# Side-chain requirements for a nanobody against the S4 domain of tyrosine–tRNA ligase

A binding site built largely from β-strands poses a double chemical problem. Its exposed backbone and charged groups need partners to replace the water they lose, while its nonpolar side chains need a closely fitting cover. The S4 RNA-binding domain of tyrosine–tRNA ligase from Streptococcus pneumoniae presents such a site, approached here with a nanobody (VHH). All structures and binding effects described are computational predictions, and none was measured experimentally.

Target sequence: NNIVELLVSSGIVNSKRQAREDVQNGAIYVNGDRIQDLDYVLSDADKLENELTVIRRGKKKYFVLTY

Starting nanobody: AVQLQASGGGFVQPGGSLRLSCAASGFTASDGNMGWFRQAPGKEREFVSAIFGRAGVAYYADSVKGRFTISRDNSKNTVYLQMNSLRAEDTATYYCARWREGRGSFSLVDANADVWGQGTQVTVSS

Predicted starting complex, target first:
């Protein structure tokens, strides 16, 4: 799953069109790093201490996945 | 009973420091995810910082990164938020919370909080 598909399947964003727009506009951050590559795929490098990944959407919405 | 007791708020000038405490009772703080949220009048509650799991992985909202430090003292079952270089925009009621995140899916941090402490007021003004 690329970042666009992930944002939709997880419910962070409601549609693929909005997810592509958010990524392209620089509103999506993974562990504090802005992601603007529509084909980006989460990997083990995105796991903080092998325990979690944090996605921020916009300025204030934080979403956490715990492994 | 599971409870969180937040304290340490106060009035401080810009550039000052405060340390907030969140004492947990009825559960072991190191077994859960604990953190801080804040809400200014007329604004939505926002995430500030959290410490996750037994490993104690700290995470910070971008607005406070580099100025605030979260820590946990397991012997006192307490989480702390050291707030340095305070600014007027940090003025808010600060709440500590505990929550679980769903494994295998992303979830909004404050939507999963199941225990909230009472707020402690932080006011930054000259």

Numbering is sequential along each chain and follows no antibody scheme. In the starting model, the binder's CDR2 loop covers target Leu48, Leu52 and Val54, while CDR3 runs alongside the target strand containing Tyr62 and Val64. Binder framework residues Glu46 and Asp62 form salt bridges with target Lys60 and Arg56, respectively. Each mutant is made from, and compared with, the best nanobody so far, termed the parent sequence.

## 1. Val57Asn/Phe106Leu

Binder Val57 rests against target Glu49 and Leu52, and binder Phe106 sits among largely nonpolar target residues, including Ile12, Ile55, Phe63 and Leu65. The Val57Asn/Phe106Leu mutant is predicted to bind worse and is dropped. Its position on the target cannot be modelled reliably, so lost hydrophobic contact is only a plausible explanation.

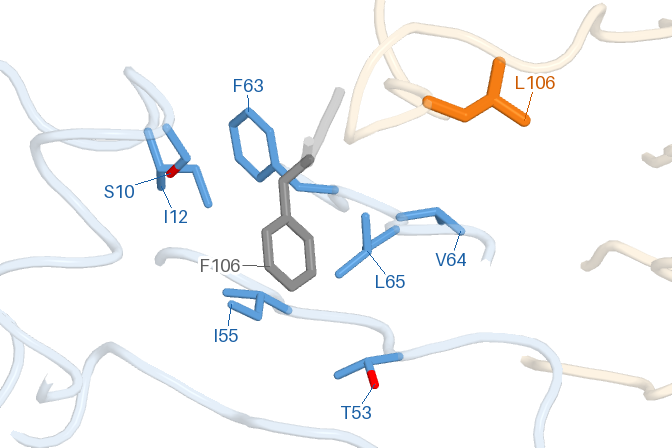
Phe106Leu, superposed on the parent pose near target Ile12, Ile55 and Phe63, with the old side chain gray, the new one orange and target residues blue. Only one of the repeated predictions is pictured each time, with dashes for its possible hydrogen bonds; the text counts only contacts that most of the models share.

## 2. Glu101Asn/Ser107Glu

In CDR3, Glu101 grazes target Thr66, and Ser107 shares a backbone hydrogen bond with target Val64. Carrying Glu101Asn/Ser107Glu, the binder is impaired in predicted binding, and the parent sequence stands. Asn101 has no stable contact, while Glu107 lies against target Phe63 without the backbone bond. That lost pairing may be responsible, although the mutations are not separated.

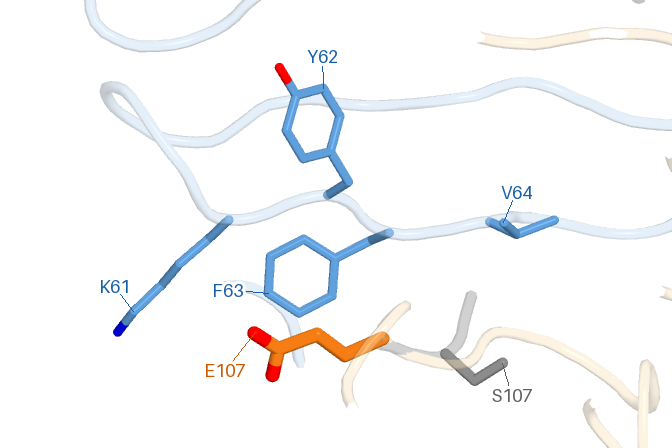
Ser107Glu beside target Lys61, Tyr62, Phe63 and Val64.

## 3. Gly53Lys/Arg103Thr

Gly53 in CDR2 has no lasting target contact, and Arg103 in CDR3 only brushes target Leu65, Thr66 and Tyr67. The prediction for Gly53Lys/Arg103Thr points to a large affinity gain, and this mutant becomes the parent sequence.

Lys53 just reaches target Glu51 and Thr103 has no stable partner, which explains little. Elsewhere, binder Phe52 gains contact with target Val54, and binder Ala55 with target Glu49. CDR3 also shifts register, so that Phe106 replaces Ser107 as the backbone partner of target Val64. The benefit may therefore come from reseating the loops.

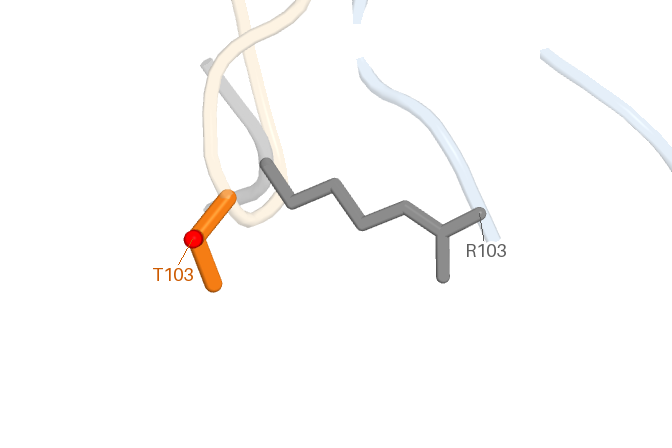
Arg103Thr, with the earlier binder superposed on the mutant pose and no target residue near enough to draw.

## 4. Val57Trp/Tyr59Phe

In CDR2, Val57 touches target Leu48, Glu49 and Leu52, while Tyr59 meets target Val54 and Tyr62. In this model, Val57Trp/Tyr59Phe appears to leave the binder far worse at binding, and it is discarded. Both positions keep their contacts and Trp57 adds target Val54, but binder Phe52 loses that residue and binder Phe106 loses its backbone bond. The bulky indole may displace its neighbours, although the missing hydroxyl could also matter.

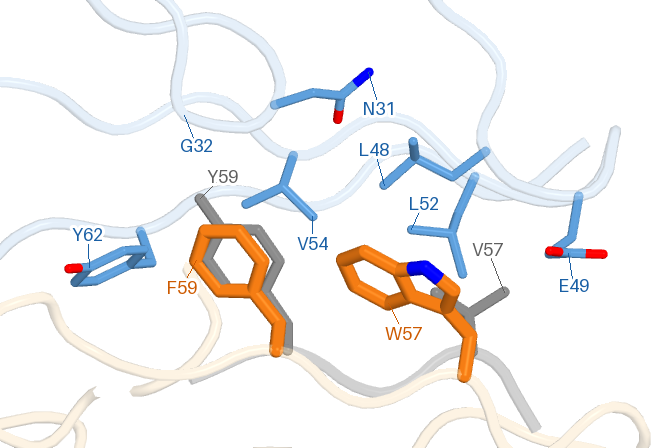
Val57Trp/Tyr59Phe among target Leu48, Leu52, Val54 and Tyr62.

## 5. Ser107Glu

Binder Ser107 now lies against target Phe63. The Ser107Glu mutant is predicted to bind better and is kept. Glu107 retains that contact, while new hydrogen bonds link the binder Asp62 backbone to target Tyr62, and binder Ser105 to the target Ser10 backbone. The contrast with mutant 2 may reflect the shifted register, in which position 107 has no backbone bond to lose, or the absence of Glu101Asn.

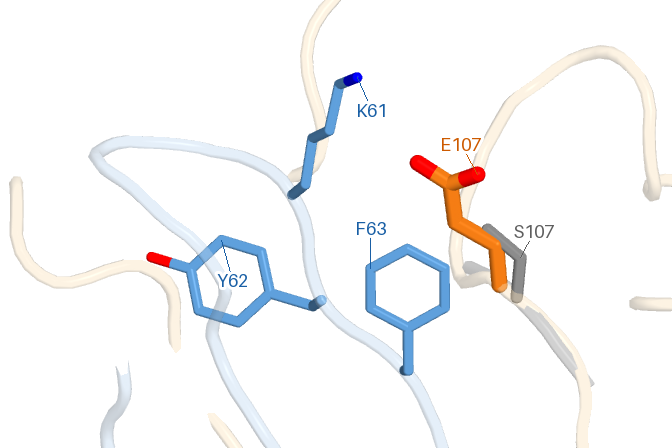
Ser107Glu with target Lys61, Tyr62 and Phe63.

## 6. Val57Pro/Tyr59Arg

Binder Val57 covers target Leu48, Glu49 and Leu52. Binder Tyr59 contacts target Asn31, Val54 and Tyr62 and hydrogen-bonds to the target Gly32 backbone. With Val57Pro/Tyr59Arg, computed binding is severely impaired, and the parent sequence is retained. Pro57 keeps only target Leu48, and Arg59 bonds to target Asn31 but leaves target Gly32 and Tyr62. The new polar bonds apparently cannot repay the lost nonpolar cover.

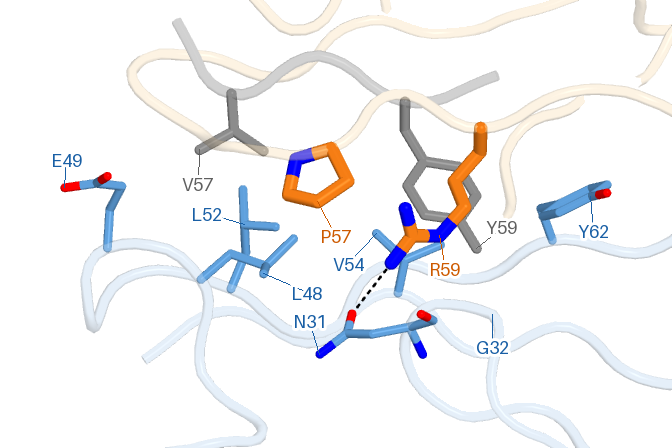
Val57Pro/Tyr59Arg near target Asn31, Gly32, Leu48 and Val54.

## 7. Phe52Pro/Gly104Gln

Binder Phe52 spans target Leu52, Val54 and Val64, and binder Gly104 pairs with the backbone of target Thr66. Phe52Pro/Gly104Gln is flagged for a large predicted affinity loss and is set aside. Pro52 keeps target Leu52 but otherwise meets target Leu48, Glu49 and Glu51, while Gln104 only skims target Leu65 and Thr66. Both loops probably lose an anchor.

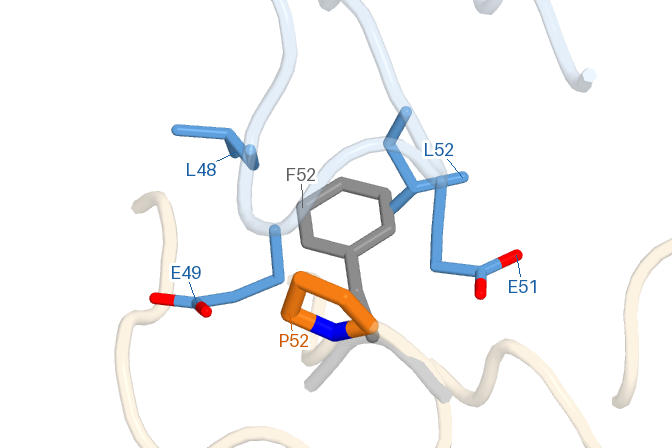
Phe52Pro near target Leu48, Glu49, Glu51 and Leu52, with the earlier binder superposed on the mutant pose.

## 8. Phe52Tyr/Tyr59Ala

Binder Phe52 and Tyr59 share target Val54, the first also reaching target Leu52 and Val64, the second target Asn31, Gly32 and Tyr62. In the model, Phe52Tyr/Tyr59Ala makes binding much weaker and is not carried forward. Tyr52 retains target Leu52 and Val64, but Ala59 scarcely reaches target Val54. Removing the ring at 59 is the likelier cause, though a hydroxyl at 52 may add a desolvation cost.

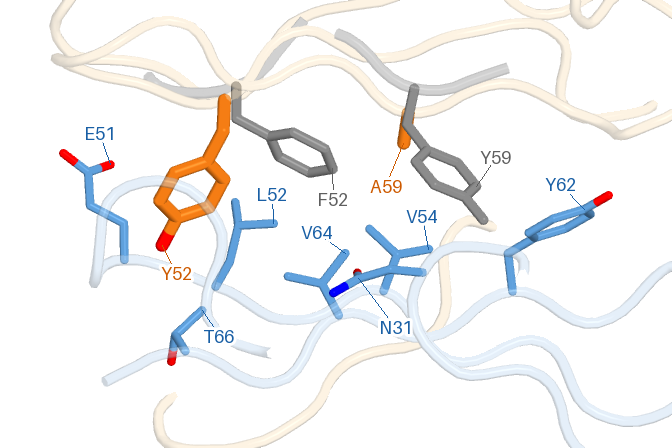
Phe52Tyr/Tyr59Ala with target Asn31, Leu52, Val54, Tyr62 and Val64.

## 9. Phe52Ile/Glu107Tyr

The binder's Phe52 ring lies over target Leu52, Val54 and Val64, and its Glu107 adjoins target Phe63. The Phe52Ile/Glu107Tyr mutant is expected to bind far worse and is dropped. Tyr107 still meets target Phe63, but Ile52 holds only target Leu52, and binder Gly104 loses its backbone pairing. Isoleucine may be too short to span the patch, and the CDR3 disturbance may contribute.

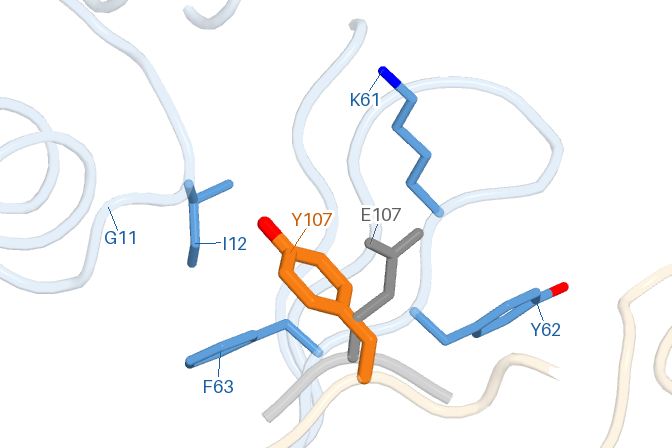
Glu107Tyr near target Ile12, Lys61 and Phe63.

## 10. Ala55Asn/Leu108Met

Binder Ala55 touches target Glu49 and bonds through its backbone to target Glu51. Binder Leu108 pairs with the target Tyr62 backbone and nestles against target Tyr62 and Val64. Carrying Ala55Asn/Leu108Met, the binder is greatly impaired in modelled binding, so the parent sequence stands. Both positions keep their partners, although binder Gly104 loses its pairing with target Thr66. The contacts do not readily explain so large a loss.

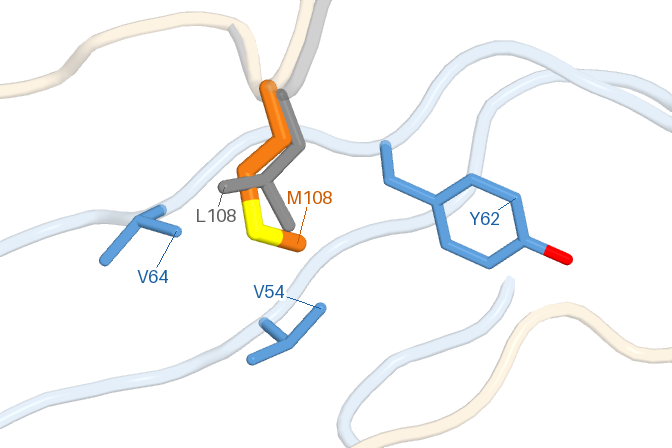
Leu108Met beside target Val54, Tyr62 and Val64.

## 11. Ala55Lys/Ser105Thr

Binder Ala55 faces target Glu49 and Glu51, while binder Ser105 bonds to the target Ser10 backbone and touches target Leu65. The prediction for Ala55Lys/Ser105Thr indicates an affinity gain, and both mutations enter the parent sequence. Lys55 hydrogen-bonds to the target Glu49 backbone and lies along target Glu51. Thr105 gives up the hydrogen bond but fits against target Ser10, Ile12 and Leu65. A positive charge plausibly suits the acidic loop, and an added methyl group the nonpolar patch.

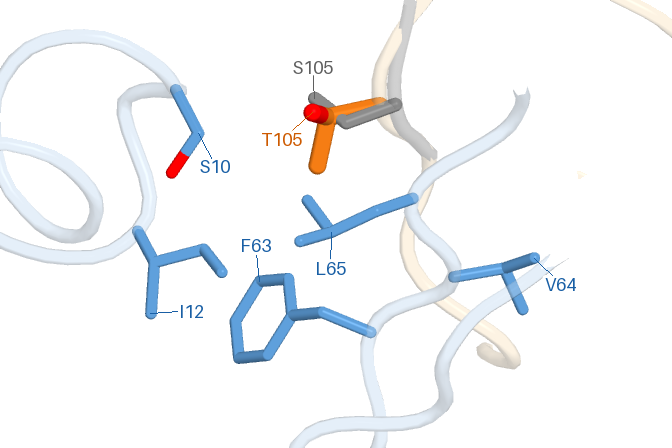
Ser105Thr among target Ser10, Ile12 and Leu65.

## 12. Glu101Asp/Gly104Pro

Binder Glu101 has no persistent contact, whereas the Gly104 backbone hydrogen-bonds to target Thr66. In this model, Glu101Asp/Gly104Pro appears to leave binding no better or worse, and it is not adopted. Asp101 remains unengaged and Pro104 preserves the bonding, which suggests that position 104 contributes mainly through its backbone.

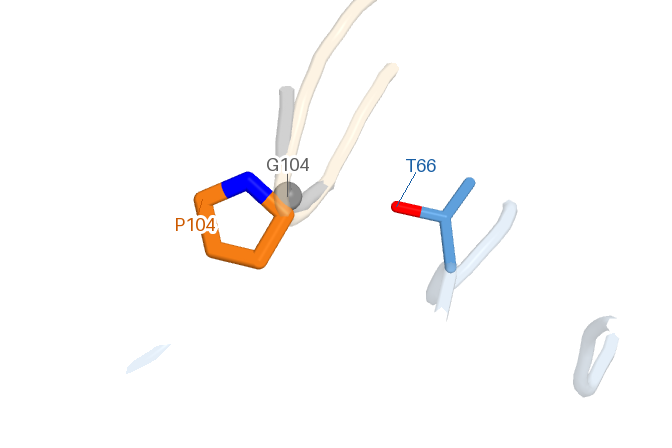
Gly104Pro beside target Thr66.

## 13. Lys55Trp

Binder Lys55 engages the target Glu49 backbone and target Glu51. The Lys55Trp mutant is predicted to bind worse and is rejected. Trp55 contacts and hydrogen-bonds to target Glu51 but no longer holds target Glu49. Losing that bond, along with the positive charge, probably outweighs what the indole adds.

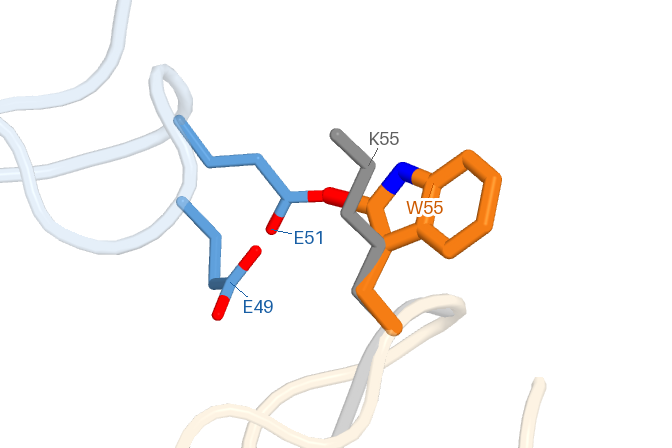
Lys55Trp with target Glu49 and Glu51.

## 14. Arg54Gly

Arg54 in CDR2 makes only glancing contact with target Glu51. With Arg54Gly, computed binding is essentially unchanged, and the parent sequence keeps arginine. Gly54 is similarly peripheral, and the binder Lys55 backbone gains a bond to target Glu51. The arginine side chain seems to contribute little here.

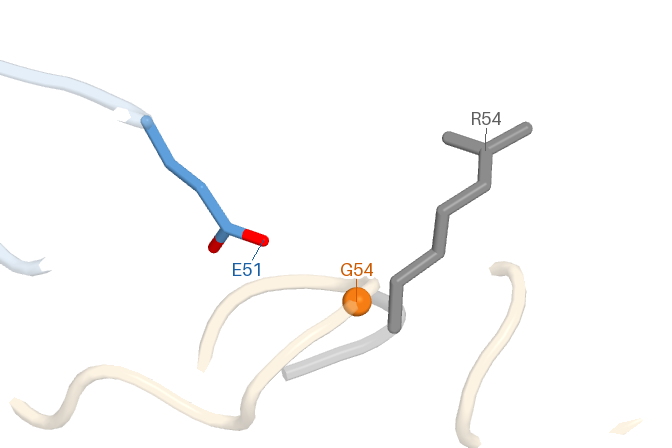
Arg54Gly near target Glu51.

## 15. Phe52Met/Glu101Ala

Binder Phe52 now bridges target Leu52 and Val64, while binder Glu101 has no stable partner. Phe52Met/Glu101Ala is flagged for a large loss of predicted affinity and is discarded. Met52 keeps only target Leu52, Ala101 stays unengaged, and binder Tyr59 loses target Asn31 and Gly32. A flexible chain probably cannot replace the ring, which may also help position Tyr59.

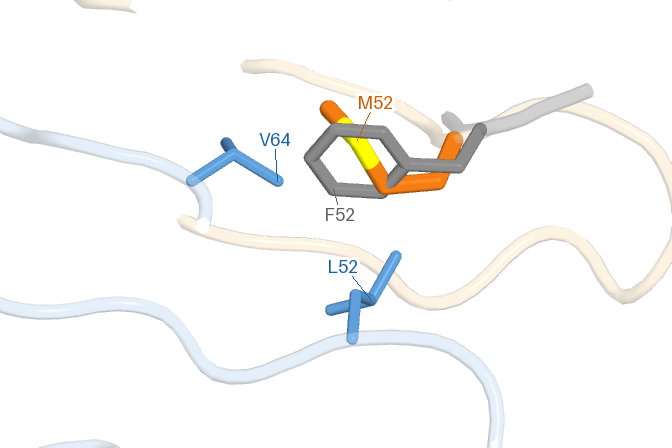
Phe52Met with target Leu52 and Val64.

## 16. Gly32Tyr/Ala58Lys/Gly102Leu

Binder Gly32, Ala58 and Gly102 lie in CDR1, CDR2 and CDR3, respectively, and none consistently touches the target. In the model, Gly32Tyr/Ala58Lys/Gly102Leu appears to improve binding, and this mutant becomes the parent sequence. The new residues also lack stable contacts, although binder Val57 regains target Leu52. Replacing glycines may restrain the loops, but the contacts leave the gain largely unexplained.

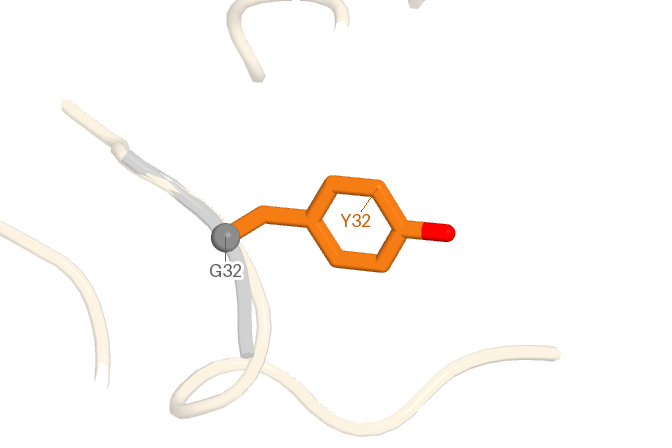
Binder mutation Gly32Tyr, with no target residue near enough to draw.

## 17. Tyr59Leu

Binder Tyr59 contacts target Asn31, Leu48, Val54 and Tyr62 and bonds to the target Gly32 backbone. The Tyr59Leu mutant is expected to bind worse and is dropped. Leu59 retains only target Val54. This single mutation suggests that hydrophobicity is insufficient without the reach and hydrogen bonding of tyrosine.

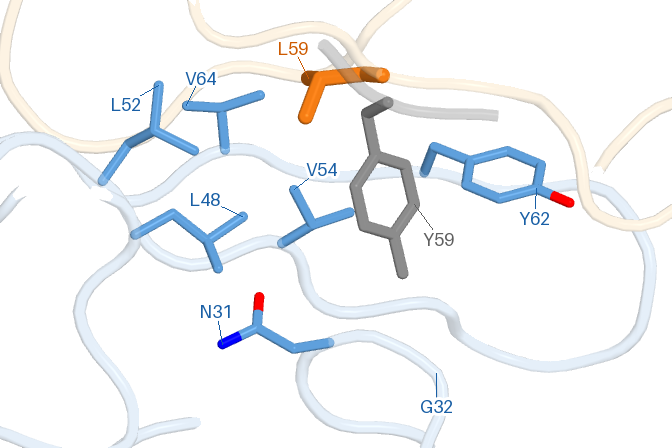
Tyr59Leu among target Asn31, Gly32, Leu48, Val54 and Tyr62.

## 18. Leu108Tyr

Binder Leu108 sits against target Tyr62 and Val64 and pairs with the backbone of the former. Carrying Leu108Tyr, the binder is severely impaired in predicted binding, and the parent sequence stands. Tyr108 instead meets target Lys61 and Phe63, and the backbone bonds of binder positions 104 and 108 disappear. The ring may be too large for the leucine site, pushing CDR3 out of register.

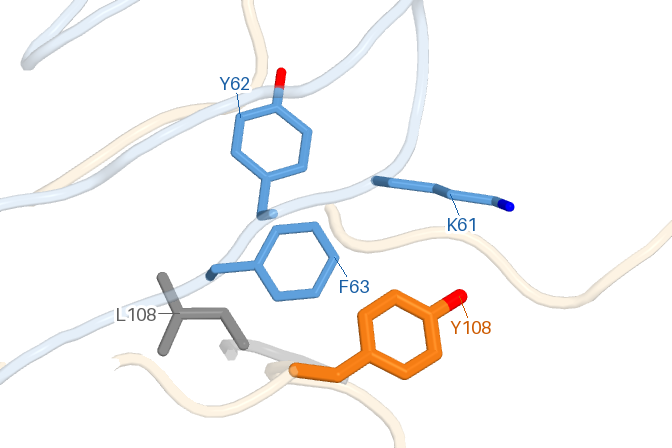
Leu108Tyr near target Lys61, Tyr62 and Phe63, with the earlier binder superposed on the mutant pose.

## What the target asks of a binder

The best design is mutant 16, which carries Gly32Tyr/Gly53Lys/Ala55Lys/Ala58Lys/Gly102Leu/Arg103Thr/Ser105Thr/Ser107Glu. It is predicted to bind far better than the starting nanobody, through a confidently modelled interface.

Final sequence: AVQLQASGGGFVQPGGSLRLSCAASGFTASDYNMGWFRQAPGKEREFVSAIFKRKGVKYYADSVKGRFTISRDNSKNTVYLQMNSLRAEDTATYYCARWRELTGTFELVDANADVWGQGTQVTVSS

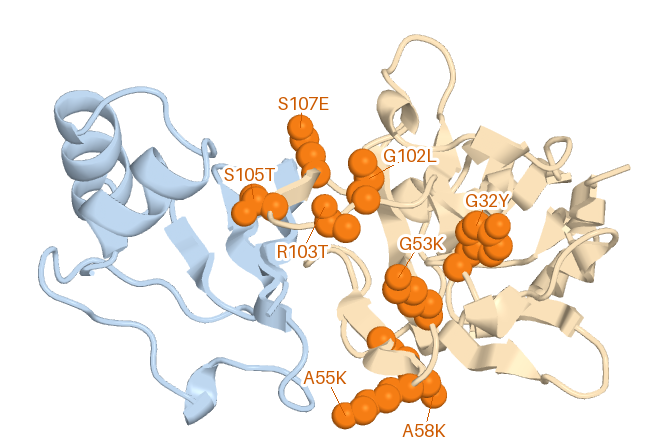
The final complex, with the target pale blue, the binder pale orange and side chains that differ from the start as orange spheres.

In CDR2, the predictions favor phenylalanine at 52 over target Leu52 and Val64, and tyrosine at 59, which covers target Val54 and Tyr62 while bonding to target Gly32. Lysine at 55 suits the target's acidic loop. A compact valine appears preferable at 57, although positions 52 and 57 are only ever mutated alongside others.

In CDR3, they favor backbone pairing of binder positions 104, 106 and 108 with target Thr66, Val64 and Tyr62. This arrangement accommodates glycine or proline at 104, followed by threonine, phenylalanine, glutamate and leucine. The framework supports it through the salt bridges of Glu46 and Asp62, and through Phe47 and Ala61 against target Tyr62.

The predictions disfavor removing either CDR2 aromatic ring, placing tryptophan at 55 or tyrosine at 108, and breaking the CDR3 backbone pairing. Positions with little direct contact appear to offer more room for variation, provided that these anchors stay seated.